# Reading a nanobody interface with a nitrate transporter protein

The target is a nitrate ABC transporter ATP-binding protein from Burkholderia, and the sequence used here may represent a single domain. The binding site combines a helical surface rich in glutamate and aspartate with a neighboring patch of strand and loop.

Target sequence: MFLTPSARVFAEFGTQERKLMFADHLLKHVPLAARIRRVLNERPGHRAPRVRFEQELEDFLSDDAAEETLDAVIDWGRYGEVFSYNDKTEVFSLEDVES

Starting nanobody (VHH): QVQLVETGGGLVQPGGSLRLSCTASGFTSGIRRQRWVRQAPGKGLEWLSGIYVLQGVTTYADSVKGRFTISRDNAKNTLYLQMNSLQPDDTAVYFCAARVVYYDSLLGRYVYARYWGQGTQVTVSS

This is the structural model for those sequences.
Amino acid sequence: MFLTPSARVFAEFGTQERKLMFADHLLKHVPLAARIRRVLNERPGHRAPRVRFEQELEDFLSDDAAEETLDAVIDWGRYGEVFSYNDKTEVFSLEDVES
Amino acid sequence: QVQLVETGGGLVQPGGSLRLSCTASGFTSGIRRQRWVRQAPGKGLEWLSGIYVLQGVTTYADSVKGRFTISRDNAKNTLYLQMNSLQPDDTAVYFCAARVVYYDSLLGRYVYARYWGQGTQVTVSS
């Protein structure tokens, strides 16, 4: 299958709009993503460790499910650019993200 | 590639104490979280305690709070469970587990893996 020239141009221009729409949907309908963004905005350094949110999830989920849920939300949040996450330090931040 | 070996189990009288050890070998710099879990005869797995290695944060199940203490010697890559005031219903096989992060060059991203030890038997009986 191949794209026509106009379909190809449309796809390229739609990528950033799709990210903005995804980010809006993520923050409105995924409570954990909104929670992470809010906590980061409220903290003086705009940073928080993964463990802070993982422990909250473990009130309702098994350890395995909490880990999987948070991993998925991290992937979505990075794609939507609603927060940053450092895999080595396991710290969320708003570095390079408008608050 | 991380291997976990539990030691320190055995037979102890009610009210007694034991200290379990879990020594990690292999690629240990990626260990981010470790846990103790037990399985009593004829029962499922019960989570007991965990530690977040980078922050040193510890957590406990209500059933063992105040009696069990998790700790880690980072230089020795060894996780400990100090168990006090043991009772017959603490009889189980005790496992340690680790969550490890590493970079997967084929996927071009960081991934997590979980490793389990083979377990050590603790028997509390008079």

All structures and binding effects here are computed, and only experiments could confirm them. Residues are numbered sequentially along each chain, not by an antibody scheme. Each mutant is compared with the baseline, the best design up to that point.

## CDR1 and its neighbors at the acidic helices

The mutant combining R35K, Y52V, R109N and Y112N is predicted to destabilize the complex. In the baseline, binder Arg35 forms salt bridges with target Asp63 and Glu67, while binder Tyr52 rests against target Val51 and Gln55 and hydrogen-bonds to Glu58. Binder Tyr112 hydrogen-bonds to target Glu90, and binder Arg109 has no consistent partner. The mutant cannot be placed reliably on the target, and no single mutation can be blamed.

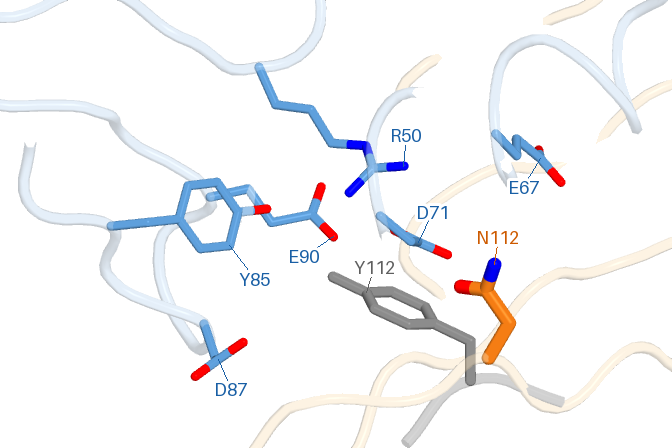
Y112N is overlaid on the baseline pose, old side chain in gray and new in orange, with target residues including Asp87 and Glu90 in blue. Throughout, dashed lines are the polar contacts of just the one model drawn; the text goes by what most predictions agree on, which may be fewer bonds.

Pairing R33Y with Y52F is expected to reduce affinity. Binder Arg33 normally forms salt bridges with target Glu54, Glu58, Asp63 and Glu67. Tyrosine removes that charge, and phenylalanine at binder position 52 lacks the hydroxyl that bonds to target Glu58. Either loss could matter, but the resulting pose is uncertain.

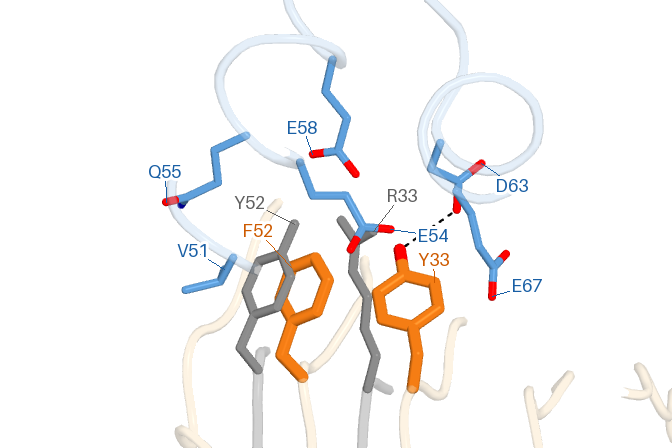
R33Y and Y52F are shown with target Val51, Glu54, Gln55, Glu58, Asp63 and Glu67.

R33F alone is also predicted to be damaging, again without a dependable pose. A neutral ring cannot replace arginine's salt bridges, which suggests that this cluster of carboxylates needs a positive partner.

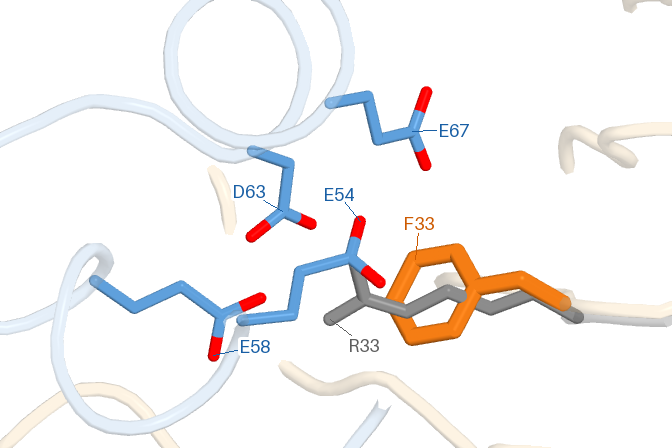
R33F is shown with target Glu54, Glu58, Asp63 and Glu67.

R33K is predicted to stabilize the complex and enters the baseline. Lysine keeps the same salt bridges, although binder Trp47 loses its hydrogen bond to target Asp63, and binder Tyr52 loses contact with target Gln55. Retained charge probably explains why lysine fares better than the aromatic residues, but the contacts do not explain its advantage over arginine.

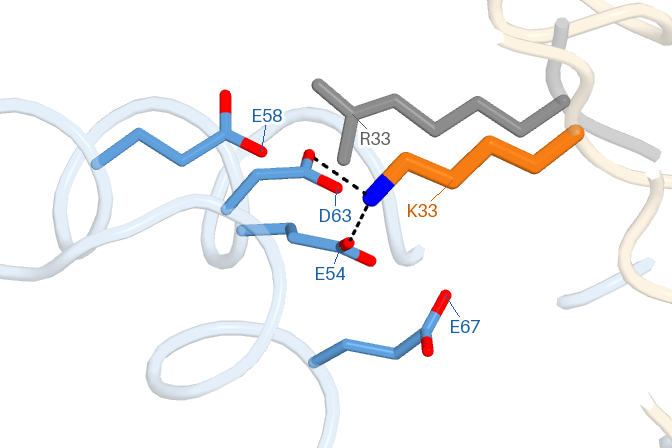
R33K appears beside target Glu54, Glu58, Asp63 and Glu67.

Together, K33A, R35Y, Y52R and R99L are predicted to be severely damaging. They remove the charges of binder Lys33, Arg35 and Arg99, the last of which pairs with target Glu67 and Asp71, and they replace the ring beside target Val51. No reliable pose emerges. Any relief of repulsion between binder Arg99 and target Arg50 is apparently outweighed, though the individual effects cannot be separated.

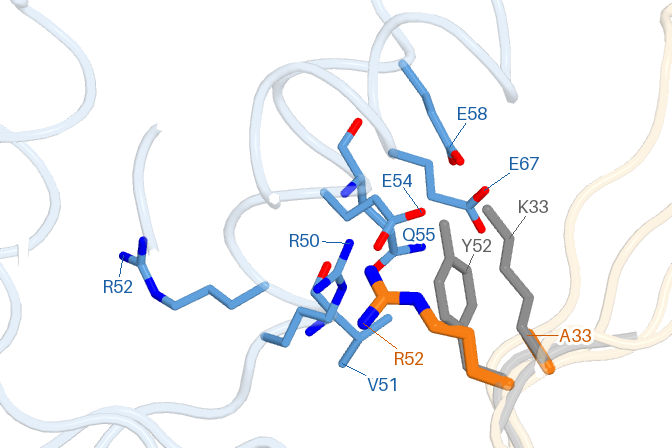
Y52R and K33A are overlaid on the baseline pose, near target residues including Val51, Glu54, Glu58 and Glu67.

## The edge facing the target loop

The combination of R32Q and V101A is expected to enhance affinity, and both are carried forward. Binder Arg32 hydrogen-bonds to the backbone of target Lys88, whereas glutamine bonds to the backbone of Asp87 and still lies against Glu90. Alanine gives up binder Val101's glancing contact with target Asp87, and binder Leu54 loses contact with target Glu90. A backbone hydrogen bond needs no charge, so a neutral amide may suit this spot, but either mutation could supply the gain.

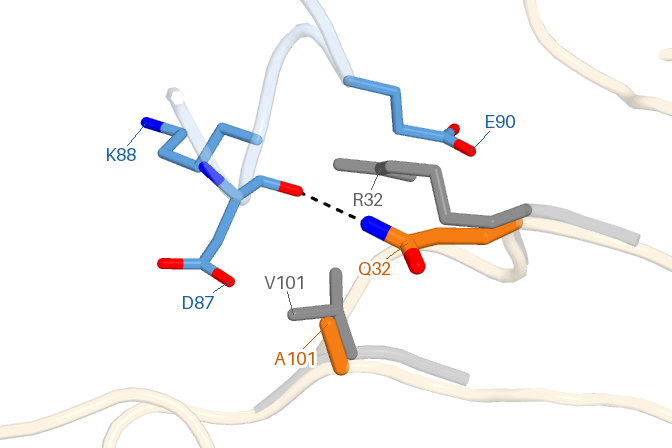
R32Q and V101A are shown with target Asp87, Lys88 and Glu90.

## CDR2 and CDR3

Introducing T59Y with V111G is predicted to destabilize the complex greatly. Binder Thr59 only grazes target Gln55 and Glu58, and binder Val111 makes no lasting target contact, yet the mutant has no well-defined binding pose.

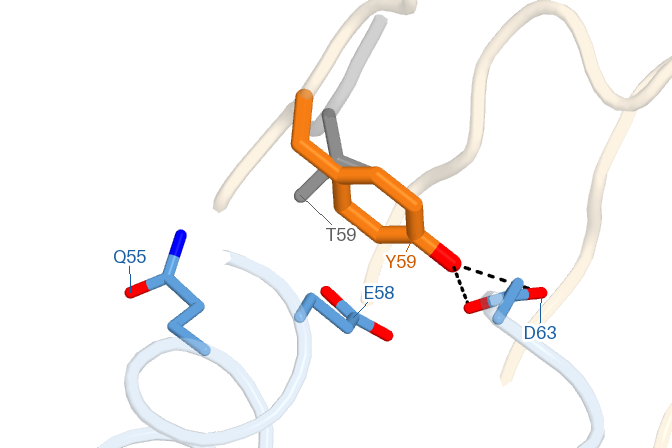
T59Y is shown with target Gln55, Glu58 and Asp63.

On its own, T59Y is expected to reduce affinity sharply. A large ring replaces a small side chain that just reaches the target helix, and the pose becomes uncertain. Tyrosine may be hard to accommodate in this particular baseline.

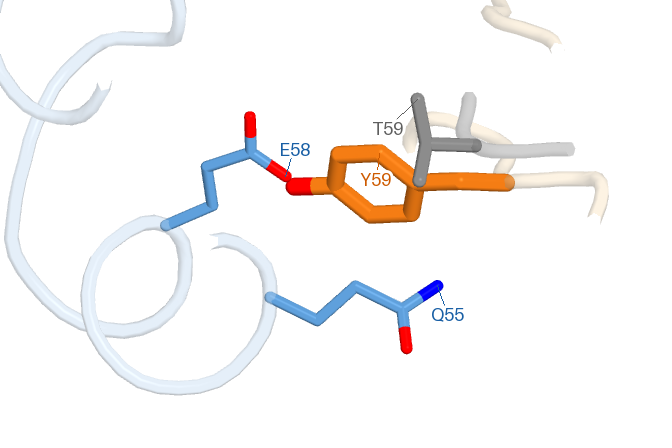
T59Y appears beside target Gln55 and Glu58.

V111G alone is likewise predicted to be highly damaging, leaving no trustworthy pose. Direct contacts do not explain this. Valine restricts the backbone much more than glycine does, so it may hold its CDR3 neighbors, binder Tyr110 and Tyr112, in position against the target loop.

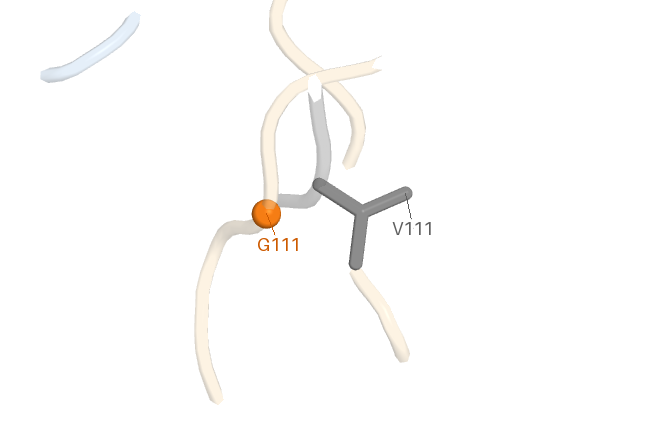
V111G is shown with no target residue close enough to draw.

The mutant carrying Y52W and Y112H is predicted to destabilize the complex substantially. Binder Tyr52 hydrogen-bonds to target Glu54 and Glu58 in the baseline. Tryptophan touches more of the helix but keeps only the bond to Glu54, while histidine at binder position 112 exchanges target Asp87 for Glu67.

Elsewhere, binder Arg99 leaves target Asp71 and gains Glu54 and Glu90, and binder Arg109 gains target Asp75. Binder Lys33 loses target Glu67, and binder Leu54 loses target Thr89. Such widespread changes suggest a shifted binder whose new contacts do not compensate for the old.

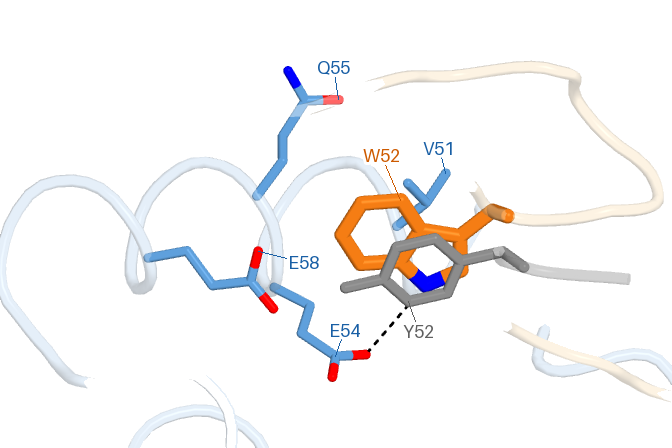
Y52W is shown with target Val51, Glu54, Gln55 and Glu58.

## The charged center and the flanking loops

The reversal K33R is predicted to be tolerated, with essentially no change, so lysine stays. Arginine pairs with target Glu58 in place of Glu67 while keeping Glu54 and Asp63, and binder Tyr52 loses its hydrogen bond to target Glu54. Lysine's earlier advantage therefore seems to depend on the surrounding sequence.

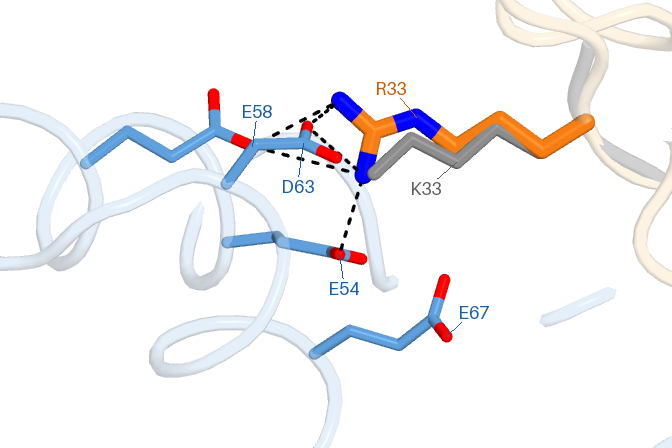
K33R is shown with target Glu54, Glu58, Asp63 and Glu67.

With Y112K, affinity is expected to fall steeply. Binder Tyr112's hydrogen bond to target Asp87 gives way to salt bridges with Glu67 and Asp71, close to the like-charged target Arg50. Meanwhile, binder Lys33 loses target Glu67, and binder Arg99 again trades target Asp71 for Glu54 and Glu90. Histidine at position 112 accompanies a similar rearrangement, suggesting that tyrosine helps keep CDR3 aligned with the target loop.

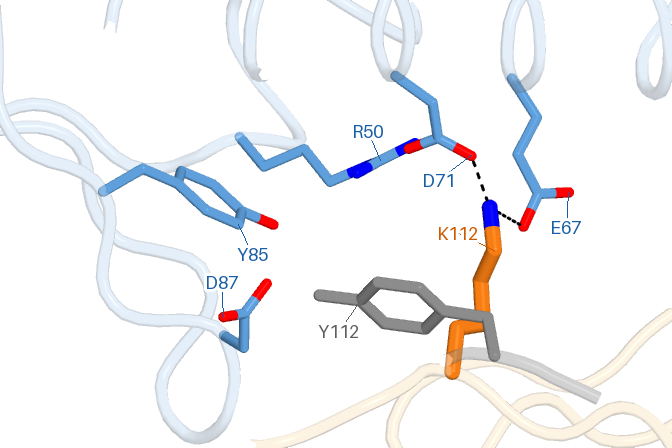
Y112K is shown with target Arg50, Glu67, Asp71, Tyr85 and Asp87.

R35Q is predicted to be strongly damaging. Binder Arg35 forms salt bridges with target Asp63, Asp64 and Glu67, which the shorter, neutral glutamine cannot reproduce, and the mutant finds no convincing pose. This single mutation points to a need for charge, reach or both.

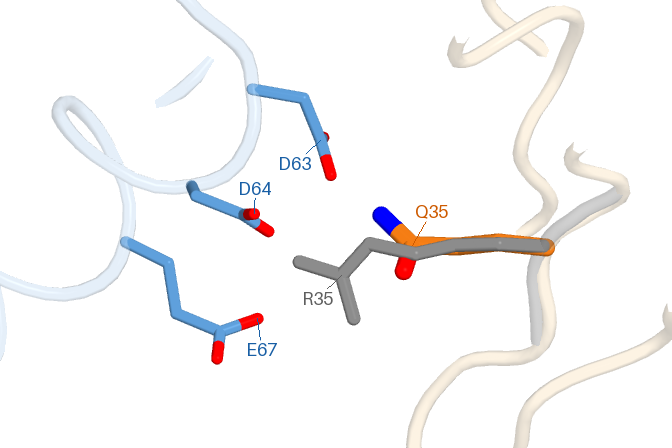
R35Q is overlaid on the baseline pose beside target Asp63, Asp64 and Glu67.

Combining K33R, Q34E, L106S and A113G is predicted to be roughly neutral, leaving the baseline unchanged. Arginine switches partners as it does alone, and binder Tyr112 gains packing against target Asp87. Binder positions 34, 106 and 113 have no persistent target contact before or after mutation, which may be why they accept these changes.

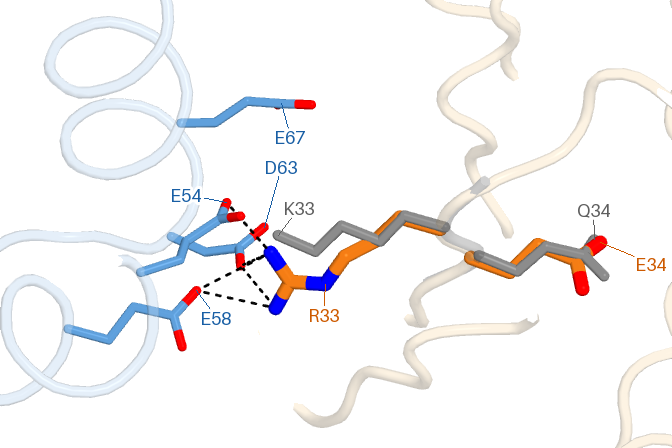
K33R and Q34E are shown with target Glu54, Glu58, Asp63 and Glu67.

Y110P is expected to reduce affinity greatly. Binder Tyr110 lies against target Asp87 and Lys88, whereas the mutant cannot be positioned with confidence. Proline removes the aromatic surface and constrains the backbone, so both lost packing and a distorted CDR3 are plausible causes.

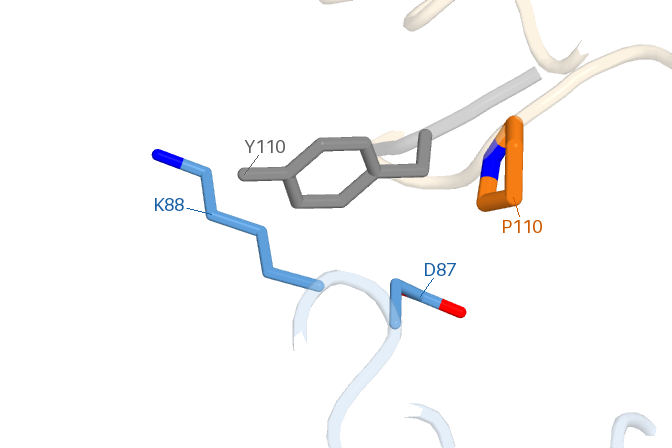
Y110P is shown with target Asp87 and Lys88.

The set of Q55V, T59Y, L106S and A113G is predicted to be advantageous and becomes the baseline. Binder Tyr59 now rests against target Glu58 and Asp63 and hydrogen-bonds to Asp63, where threonine only brushed the helix. Valine at binder position 55 touches target Val51 more lightly than glutamine did, and binder Ser106 and Gly113 have no regular target partners.

T59Y alone is predicted to be very damaging, so its companions appear to change how it is accommodated. Looser contact at binder position 55 might let CDR2 settle differently, but no mutant isolates that effect.

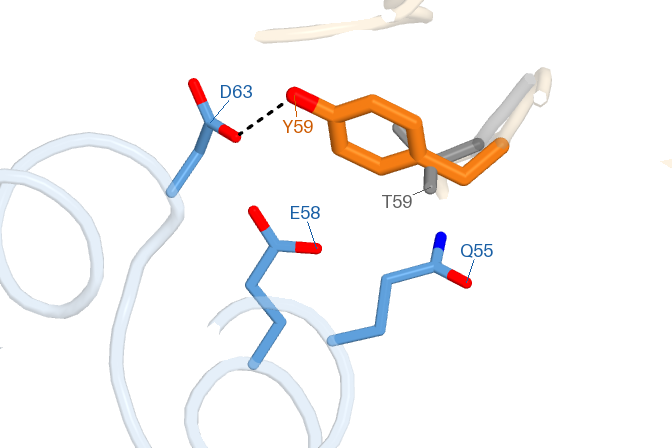
T59Y is drawn with target Gln55, Glu58 and Asp63.

## The whole interface

The best design carries R32Q, R33K, Q55V, T59Y, V101A, L106S and A113G. It is predicted to be far more favorable than the starting nanobody, with moderate confidence in the modelled interface.

Final sequence: QVQLVETGGGLVQPGGSLRLSCTASGFTSGIQKQRWVRQAPGKGLEWLSGIYVLVGVTYYADSVKGRFTISRDNAKNTLYLQMNSLQPDDTAVYFCAARVAYYDSSLGRYVYGRYWGQGTQVTVSS

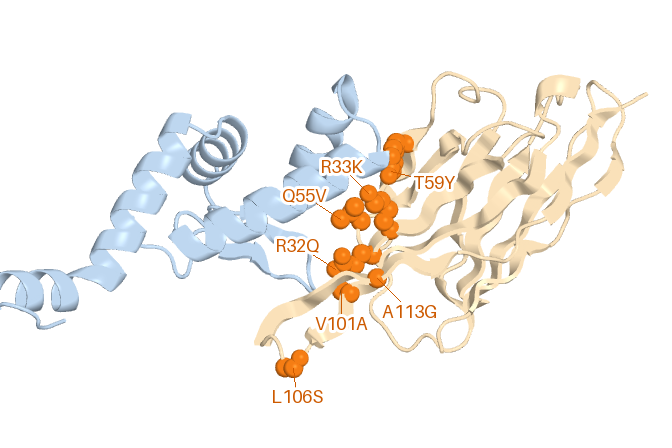
The final complex shows the target in pale blue and the binder in pale orange, with side chains that differ from the start as orange spheres.

The predictions favor well-placed positive charges facing the target's acidic helices. On the binder, that means lysine or arginine at position 33 and arginine at 35. Binder Arg99 and Arg114 complete the network with target Asp64, Glu67 and Asp71, though neither is tested alone.

Around this center, the predictions favor binder Tyr52 for packing and hydrogen bonding along the helix, and binder Tyr110 and Tyr112 against the target loop, with Val111 between them. Binder Gln32 and Tyr59 supply further hydrogen bonds, but each is supported only alongside its companion mutations.

The predictions argue against neutralizing binder positions 33 or 35, putting proline at 110 or glycine at 111, and introducing Tyr59 alone. They also disfavor lysine at 112: even on an acidic target, an added positive charge can come at the expense of existing contacts.